# Minibinder mutations against a Levilactobacillus DUF4352 domain-containing protein

Target sequence: MGGWRYHQVNAHIPQHPVEERFFQQQRWVEGRTVRFKIQQVKQRIRADVVAVTIHLFIEQKQPAHYGLKAGNFNLVENAWLNVPYMISNPASSMRHPSGKVFTDREKAAKGIKDAWLTFTVPKISYEQRLQPVRFSFLVPEQPQQFIKYSLYLPQSP

Starting binder, the first reference: MSEEQRRRIARVVEEARRALASAEAVRRLIERLYDASGSPRIAYQVLDVFELVKAAGGDFERYRGRLARMLEELAAQARDREAFIEALEDVVDE

Folding the sequences together gives this model.
Amino acid sequence: MGGWRYHQVNAHIPQHPVEERFFQQQRWVEGRTVRFKIQQVKQRIRADVVAVTIHLFIEQKQPAHYGLKAGNFNLVENAWLNVPYMISNPASSMRHPSGKVFTDREKAAKGIKDAWLTFTVPKISYEQRLQPVRFSFLVPEQPQQFIKYSLYLPQSP
Amino acid sequence: MSEEQRRRIARVVEEARRALASAEAVRRLIERLYDASGSPRIAYQVLDVFELVKAAGGDFERYRGRLARMLEELAAQARDREAFIEALEDVVDE
């Protein structure tokens, strides 16, 4: 199996009991409170871990809108990888293309943010996974109401 | 985490395959887990674990221990661990 079932169908929204919507790389996703685009996913083996780096553009449609905490739009707090039989949270704060960490002021600013997130996954888990790795980003719709936006990652390296 | 709490979580995993049959059940669980954990991320990650339980199918016995450990790790992050475990138990006991 060279690919996982969902790579061509990430634009296809499956019928799940959870509010989960699949999307395509390199296309804007218009959530109620944010819009975002996953530009690139890189996967790199380093010693006994796989480093997964996600490059995205993200914009809050209205900063401080409907009382979401400023940090709730923070990718570090609302993104994860599902690597079957483990969950990986971001390894560090989101970064600019220069490698510098976003400040809280920069995270809260209006406009499109060009950002990078990095995850680490144990190599053994990644190589022996039963299902494709799935990136998820939790987007608030209303107070205490969320949609999970998901992207299955390519089966590689 | 206590031995008793680990046993309760193991039972949740055993029963999780049949849980969450409706969108309403999912919404109720998320609300309770959010209240218990203080984190919408943790609540939604529990749903990922339930999905993995259901997807395991015939391989469930092979992965049962790992699935339980995932819920234990999420429960350990919850502000109110006991309320978190109770929410899990209630959803599988419906």

All structures and outcomes here are computed predictions, with no experimental confirmation.

## Step 1: Arg27→Lys/Asp48→Ile/Ala55→Pro

Under Arg27→Lys/Asp48→Ile/Ala55→Pro, the interface is predicted to become far weaker, and no reliable complex emerges. In the reference, binder Asp48 on helix 3 hydrogen-bonds to target Trp80, rests against Asn82 and forms salt bridges with Arg134 and Lys148. Isoleucine cannot supply those polar interactions. Binder positions 27 and 55 make little contact, but proline could distort helix 3, so the cause is not isolated.

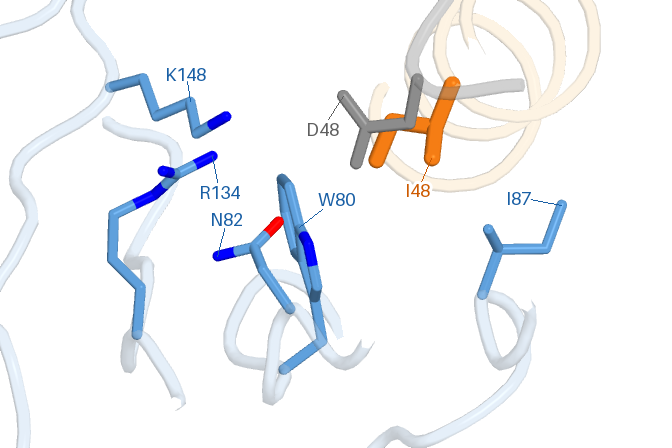
Asp48→Ile, with the old side chain in gray, the new one in orange, and target Trp80, Asn82, Arg134 and Lys148 in blue. The close-ups each come from a single predicted structure, whose polar contacts are dashed; the text counts only contacts that most of the models share.

## Step 2: Asp48→Gln

Asp48→Gln is expected to make the design bind far worse. Glutamine still touches target Asn82 but loses the bonds to Trp80, Arg134 and Lys148. The binder shifts, and its Glu51 also parts from target Arg134. Polarity alone seems insufficient: this basic patch probably needs a short, negatively charged side chain.

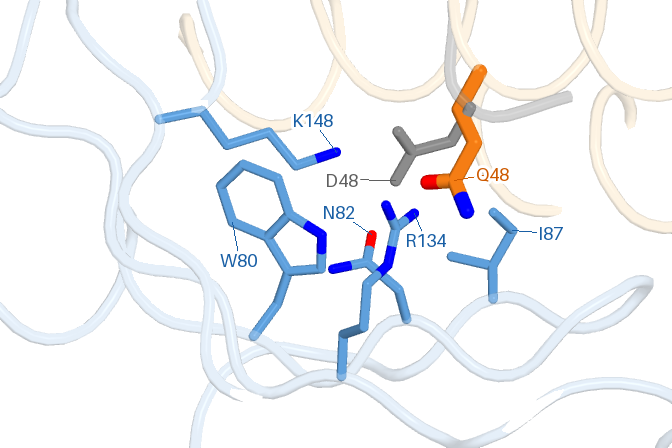
Asp48→Gln beside target Trp80, Asn82, Arg134 and Lys148.

## Step 3: Arg41→Leu/Gln45→Ala/Glu51→Gln

After Arg41→Leu/Gln45→Ala/Glu51→Gln, the modelled binder holds the target far more loosely than the reference does and cannot be placed with confidence. Along helix 3 of the reference, Arg41 lies against target Trp80, Gln45 touches target Trp80 and Ile87 and hydrogen-bonds to Asn89, and Glu51 pairs with target Arg134. Losing either charge or the glutamine's reach could contribute.

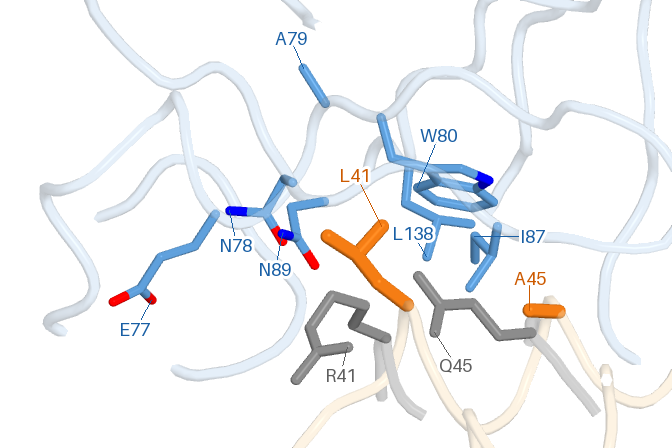
Arg41→Leu/Gln45→Ala near target Glu77, Trp80, Ile87 and Asn89.

## Step 4: Glu51→Gln/Tyr63→Met/Arg66→Met

With Glu51→Gln/Tyr63→Met/Arg66→Met, the computed interface becomes weaker. Neutral Gln51 gives up the salt bridge to target Arg134 and only grazes His16. On binder helix 4, both methionines keep contact with target Tyr85, but position 63 no longer reaches target Leu130. The binder also shifts, drawing its Tyr44 off target Trp80. The lost charge and the lost ring are both plausible causes.

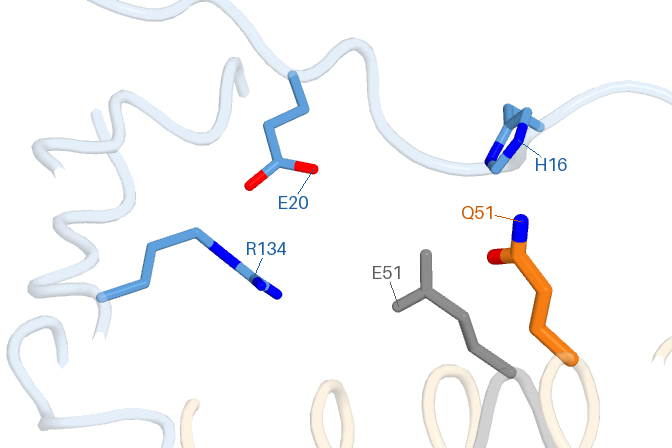
Glu51→Gln with target His16, Glu20 and Arg134.

## Step 5: Tyr44→Arg

Tyr44→Arg makes predicted binding far worse, leaving no dependable bound arrangement. Binder Tyr44, on helix 3, sits among target Val18, Trp80, Leu138 and Phe146. An aromatic ring suits this hydrophobic surface, whereas arginine probably brings a charge where it is costly to bury.

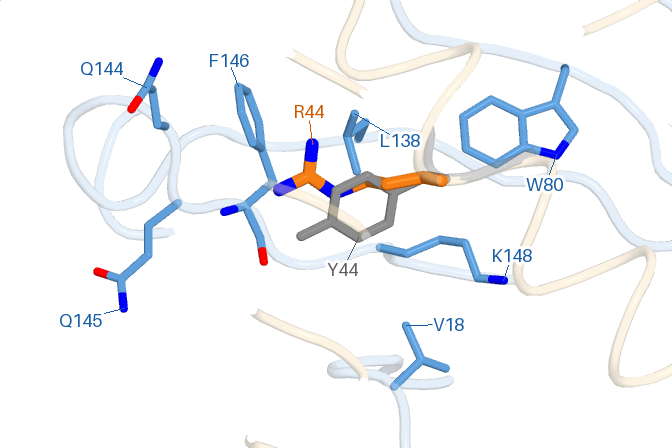
Tyr44→Arg, laid onto the earlier design's pose, among target Val18, Trp80, Leu138 and Phe146.

## Step 6: Arg27→Glu/Leu47→Arg/Asp48→Asn

After Arg27→Glu/Leu47→Arg/Asp48→Asn, the binder is expected to hold on far more loosely, and its placement is uncertain. Asparagine keeps the size of binder Asp48 but lacks the charge that pairs with target Arg134 and Lys148. That fits step 2, although the new Arg47 also replaces a hydrophobic partner of target Val18. Binder Arg27, on helix 2, has no consistent contact in the reference.

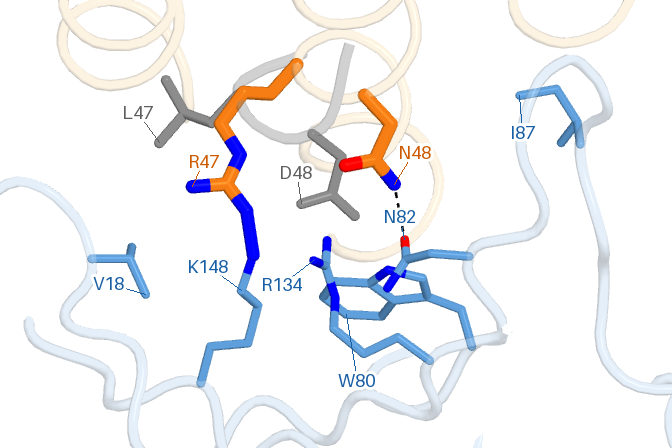
Leu47→Arg/Asp48→Asn near target Val18, Trp80, Arg134 and Lys148.

## Step 7: Gln45→Trp/Leu52→His/Ala55→Ser

Under Gln45→Trp/Leu52→His/Ala55→Ser, all on helix 3, the predicted interface weakens. Binder Trp45 keeps target Trp80 and Ile87, adds Ser88 and Pro90, and hydrogen-bonds to Ser88 instead of Asn89. Binder His52 keeps target Pro84 and bonds to the Tyr85 backbone, while position 55 stays peripheral. The added contacts do not explain the decline.

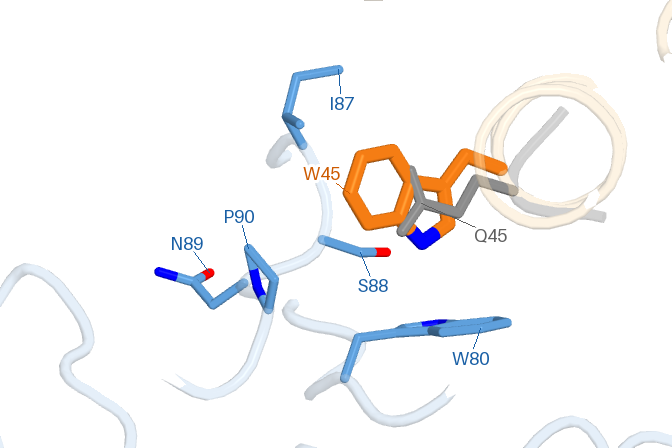
Gln45→Trp with target Trp80, Ile87, Ser88, Asn89 and Pro90.

## Step 8: Arg41→Trp

Arg41→Trp is predicted to make the design bind far worse. The tryptophan retains contact with target Trp80 and adds Glu77 and Asn89, while binder Asp48 slips off target Asn82. The contacts give no clear reason for so large a drop, though a flexible, positive side chain may suit acidic target Glu77 better than a bulky ring does.

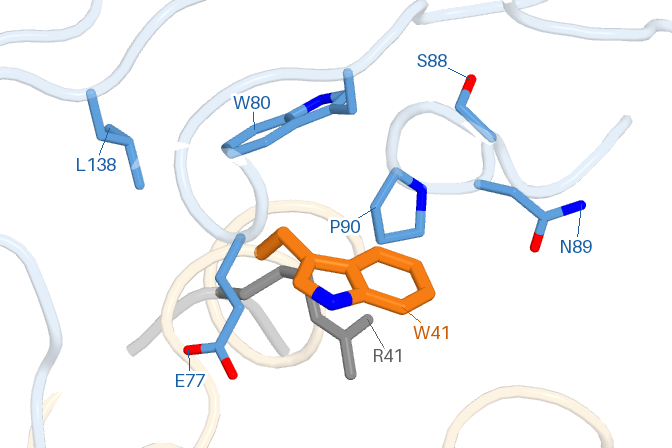
Arg41→Trp beside target Glu77, Trp80 and Asn89.

## Step 9: Ala19→Phe/Pro40→Leu/Leu88→Ile

After Ala19→Phe/Pro40→Leu/Leu88→Ile, the modelled binder holds the target more tightly, and all three mutations enter the new reference. At the start of helix 3, Leu40 keeps proline's contacts with target Leu138 and Phe146 and extends to Leu68. Binder Tyr34 gains target Lys69, while binder Tyr44 loses target Phe146.

Fuller hydrophobic packing at position 40 is a plausible explanation, since binder positions 19 (in a loop) and 88 (helix 5) have no lasting target contact before or after. The combined step cannot establish which mutation matters.

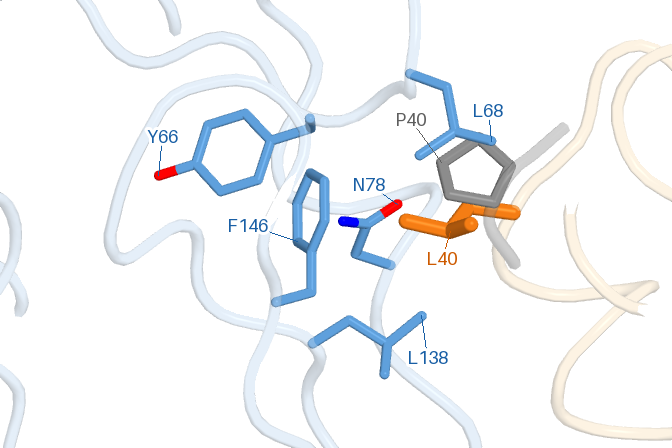
Pro40→Leu among target Leu68, Leu138 and Phe146.

## Step 10: Asp80→Asn

Under Asp80→Asn, the computed interface is neither stronger nor weaker, and the reference stays. Neither side chain at this binder loop position engages the target, which probably explains why removing the charge matters little.

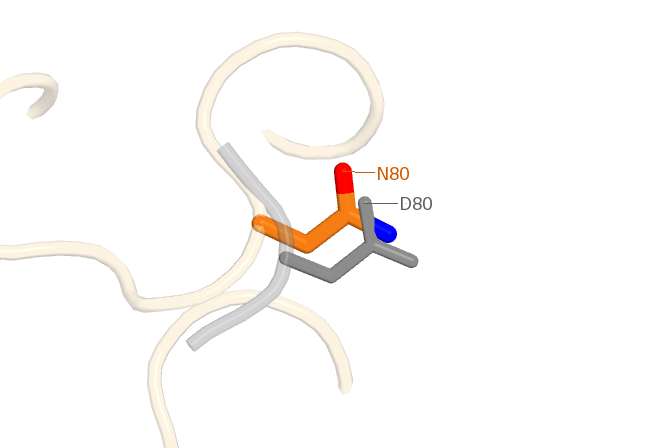
Asp80→Asn, with no target residue near enough to draw.

## Step 11: Asp35→Gln/Asp48→Phe/Arg69→Val

Asp35→Gln/Asp48→Phe/Arg69→Val makes expected binding far worse, with no credible complex. In the reference, binder Asp48 hydrogen-bonds to target Trp80 and Asn82 and pairs with Arg134 and Lys148. A large nonpolar ring cannot take over that role and is the likeliest cause, though not an isolated one. Binder Asp35 only brushes target Lys69, and binder Arg69 has no regular partner across the interface.

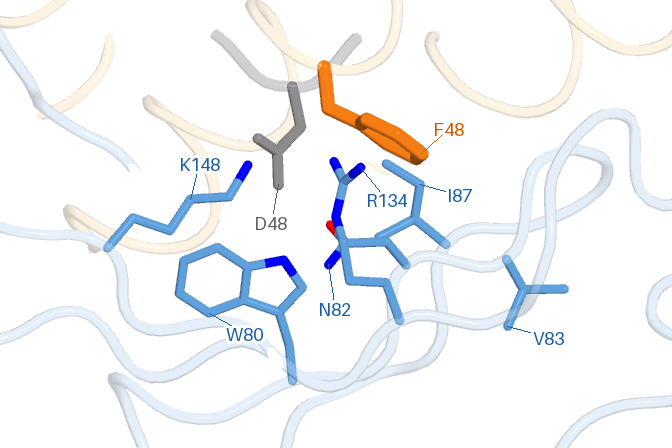
Asp48→Phe with target Trp80, Asn82, Arg134 and Lys148.

## Step 12: Leu47→Val

After Leu47→Val, the binder is predicted to hold on about as tightly as the reference, so leucine stays. Valine still meets target Val18 from helix 3, and binder Glu51 gains contact with target Pro17. A smaller hydrophobic side chain appears sufficient here.

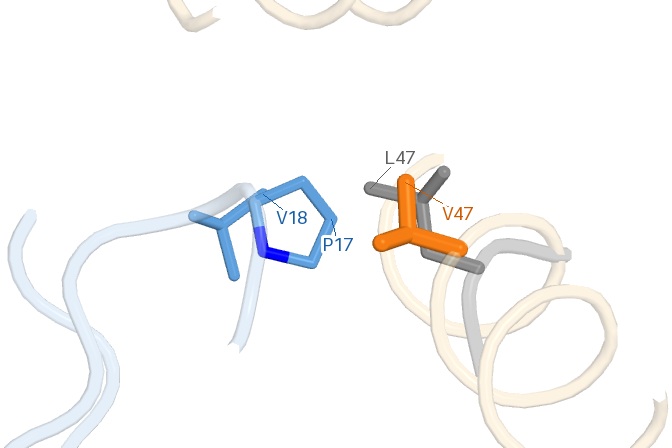
Leu47→Val beside target Pro17 and Val18.

## Step 13: Arg41→Trp

With Arg41→Trp, now made on the step 9 reference, the modelled interface again becomes far weaker. Here the arginine touches target Glu77, Trp80 and Pro90 and hydrogen-bonds to the Glu77 backbone. Tryptophan leaves target Glu77, spreads over Trp80 and Ile87 through Pro90, and bonds to the Ser88 backbone. Binder Asp48 loses its hydrogen bond to target Trp80. Together with step 8, this suggests that broader packing cannot replace arginine, and that the ring may disturb binder Asp48.

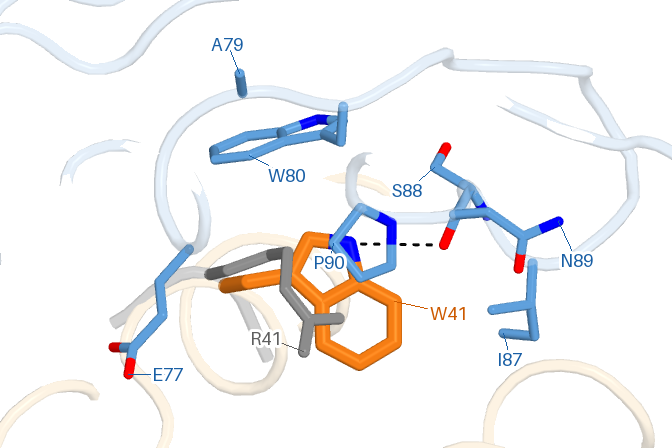
Arg41→Trp near target Glu77, Trp80, Ser88 and Pro90.

## Step 14: Ala23→Trp

Ala23→Trp makes essentially no difference to predicted binding and is not kept. On binder helix 2, alanine just grazes target Pro17, whereas tryptophan rests on Pro14. The binder shifts, bringing its Leu52 and Leu67 onto target Tyr85, while its Asp48 loses the bonds to target Trp80 and Arg134. These gains and losses may cancel.

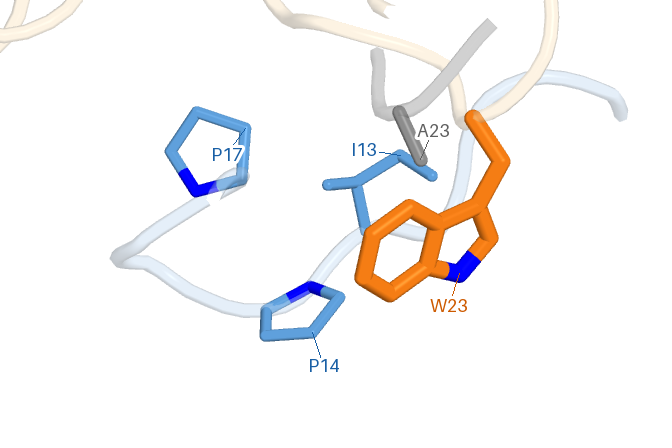
Ala23→Trp with target Ile13, Pro14 and Pro17.

## Step 15: Val26→Leu/Leu40→Val/Asp48→Leu

After Val26→Leu/Leu40→Val/Asp48→Leu, the expected hold on the target is far looser, and no well-defined complex forms. In the reference, binder Val26 touches target Pro17, and binder Leu40 spans target Leu68, Leu138 and Phe146, which a shorter valine may not manage. Leucine at 48 removes the charge facing target Arg134 and Lys148. Step 2 suggests that this loss could suffice, although the other mutations may contribute.

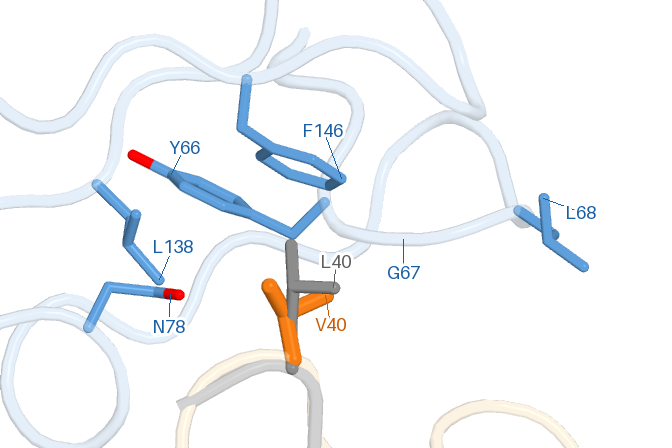
Leu40→Val among target Leu68, Leu138 and Phe146.

## Step 16: Glu73→Gln

Under Glu73→Gln, the interface is predicted to become stronger, and this design becomes the reference. On binder helix 4, glutamate lies against target Ile87, whereas glutamine only skims Met86 and Ile87. The new contacts arise on helix 3: binder Gln45 hydrogen-bonds to target Ser88, and binder Leu52 meets target Tyr85 and bonds to it through its own backbone. Removing a charge beside hydrophobic residues may let the binder settle more favorably.

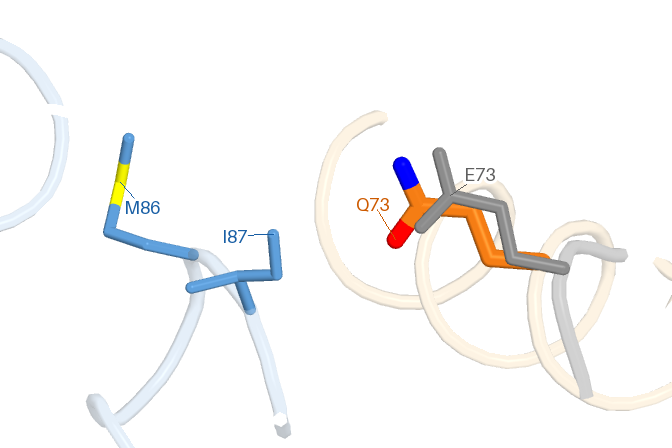
Glu73→Gln beside target Met86 and Ile87.

## Step 17: Tyr63→Leu

Tyr63→Leu makes computed binding worse, so tyrosine stays. Leucine still reaches target Tyr85 and Leu130 from helix 4. Elsewhere, binder Ser39 gains contact with target Glu77, and binder Glu51 loses its salt bridge to target Arg134. The broad aromatic ring may fit this site better than an aliphatic side chain, which also agrees with the methionine in step 4.

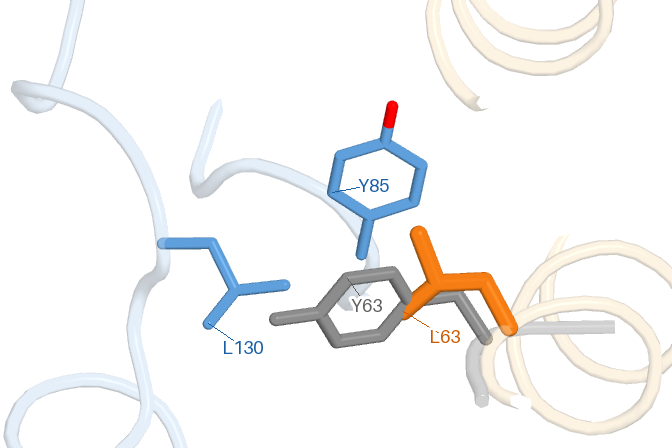
Tyr63→Leu with target Tyr85 and Leu130.

## The best design

The step 16 design is the best overall. It carries Ala19→Phe/Pro40→Leu/Glu73→Gln/Leu88→Ile and is predicted to bind far better than the starting binder, with a confidently modelled interface.

Final sequence: MSEEQRRRIARVVEEARRFLASAEAVRRLIERLYDASGSLRIAYQVLDVFELVKAAGGDFERYRGRLARMLEQLAAQARDREAFIEAIEDVVDE

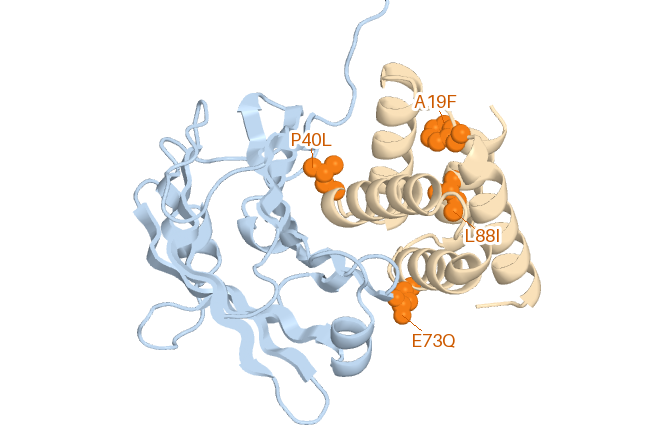
The whole final complex, with the target in pale blue, the binder in pale orange and the side chains that differ from the start as orange spheres.

## What this target wants from a binder

The predictions favor an interface built around binder helix 3. Position 48 calls for aspartate, which pairs with target Arg134 and Lys148 and hydrogen-bonds to Trp80 and Asn82. Every design that replaces it fares far worse, though only glutamine is tested alone. Position 41 favors arginine, which in the final model lies on target Trp80 and forms a salt bridge with Glu77. Binder Glu51, facing target Arg134, and binder Gln45, facing target Ser88, also look worth keeping, although neither is mutated alone.

Around these polar contacts, the models favor hydrophobic and aromatic packing. Binder Tyr44 covers target Val18, Trp80 and Leu138, and binder Leu40, introduced with other mutations, covers target Leu68, Leu138 and Phe146. Binder Leu52, Tyr63, Arg66, Leu67 and Met70 gather around target Tyr85, with tyrosine preferred over leucine at 63. Nearby, neutral glutamine is preferred over glutamate at 73.

The predictions argue against removing the charge at binder position 48, placing arginine at 44 or placing tryptophan at 41. They tolerate binder Trp23, Val47 and Asn80 without rewarding them. Extra contact alone is a poor guide: each added tryptophan touches more of the target, yet none of those designs improves predicted binding.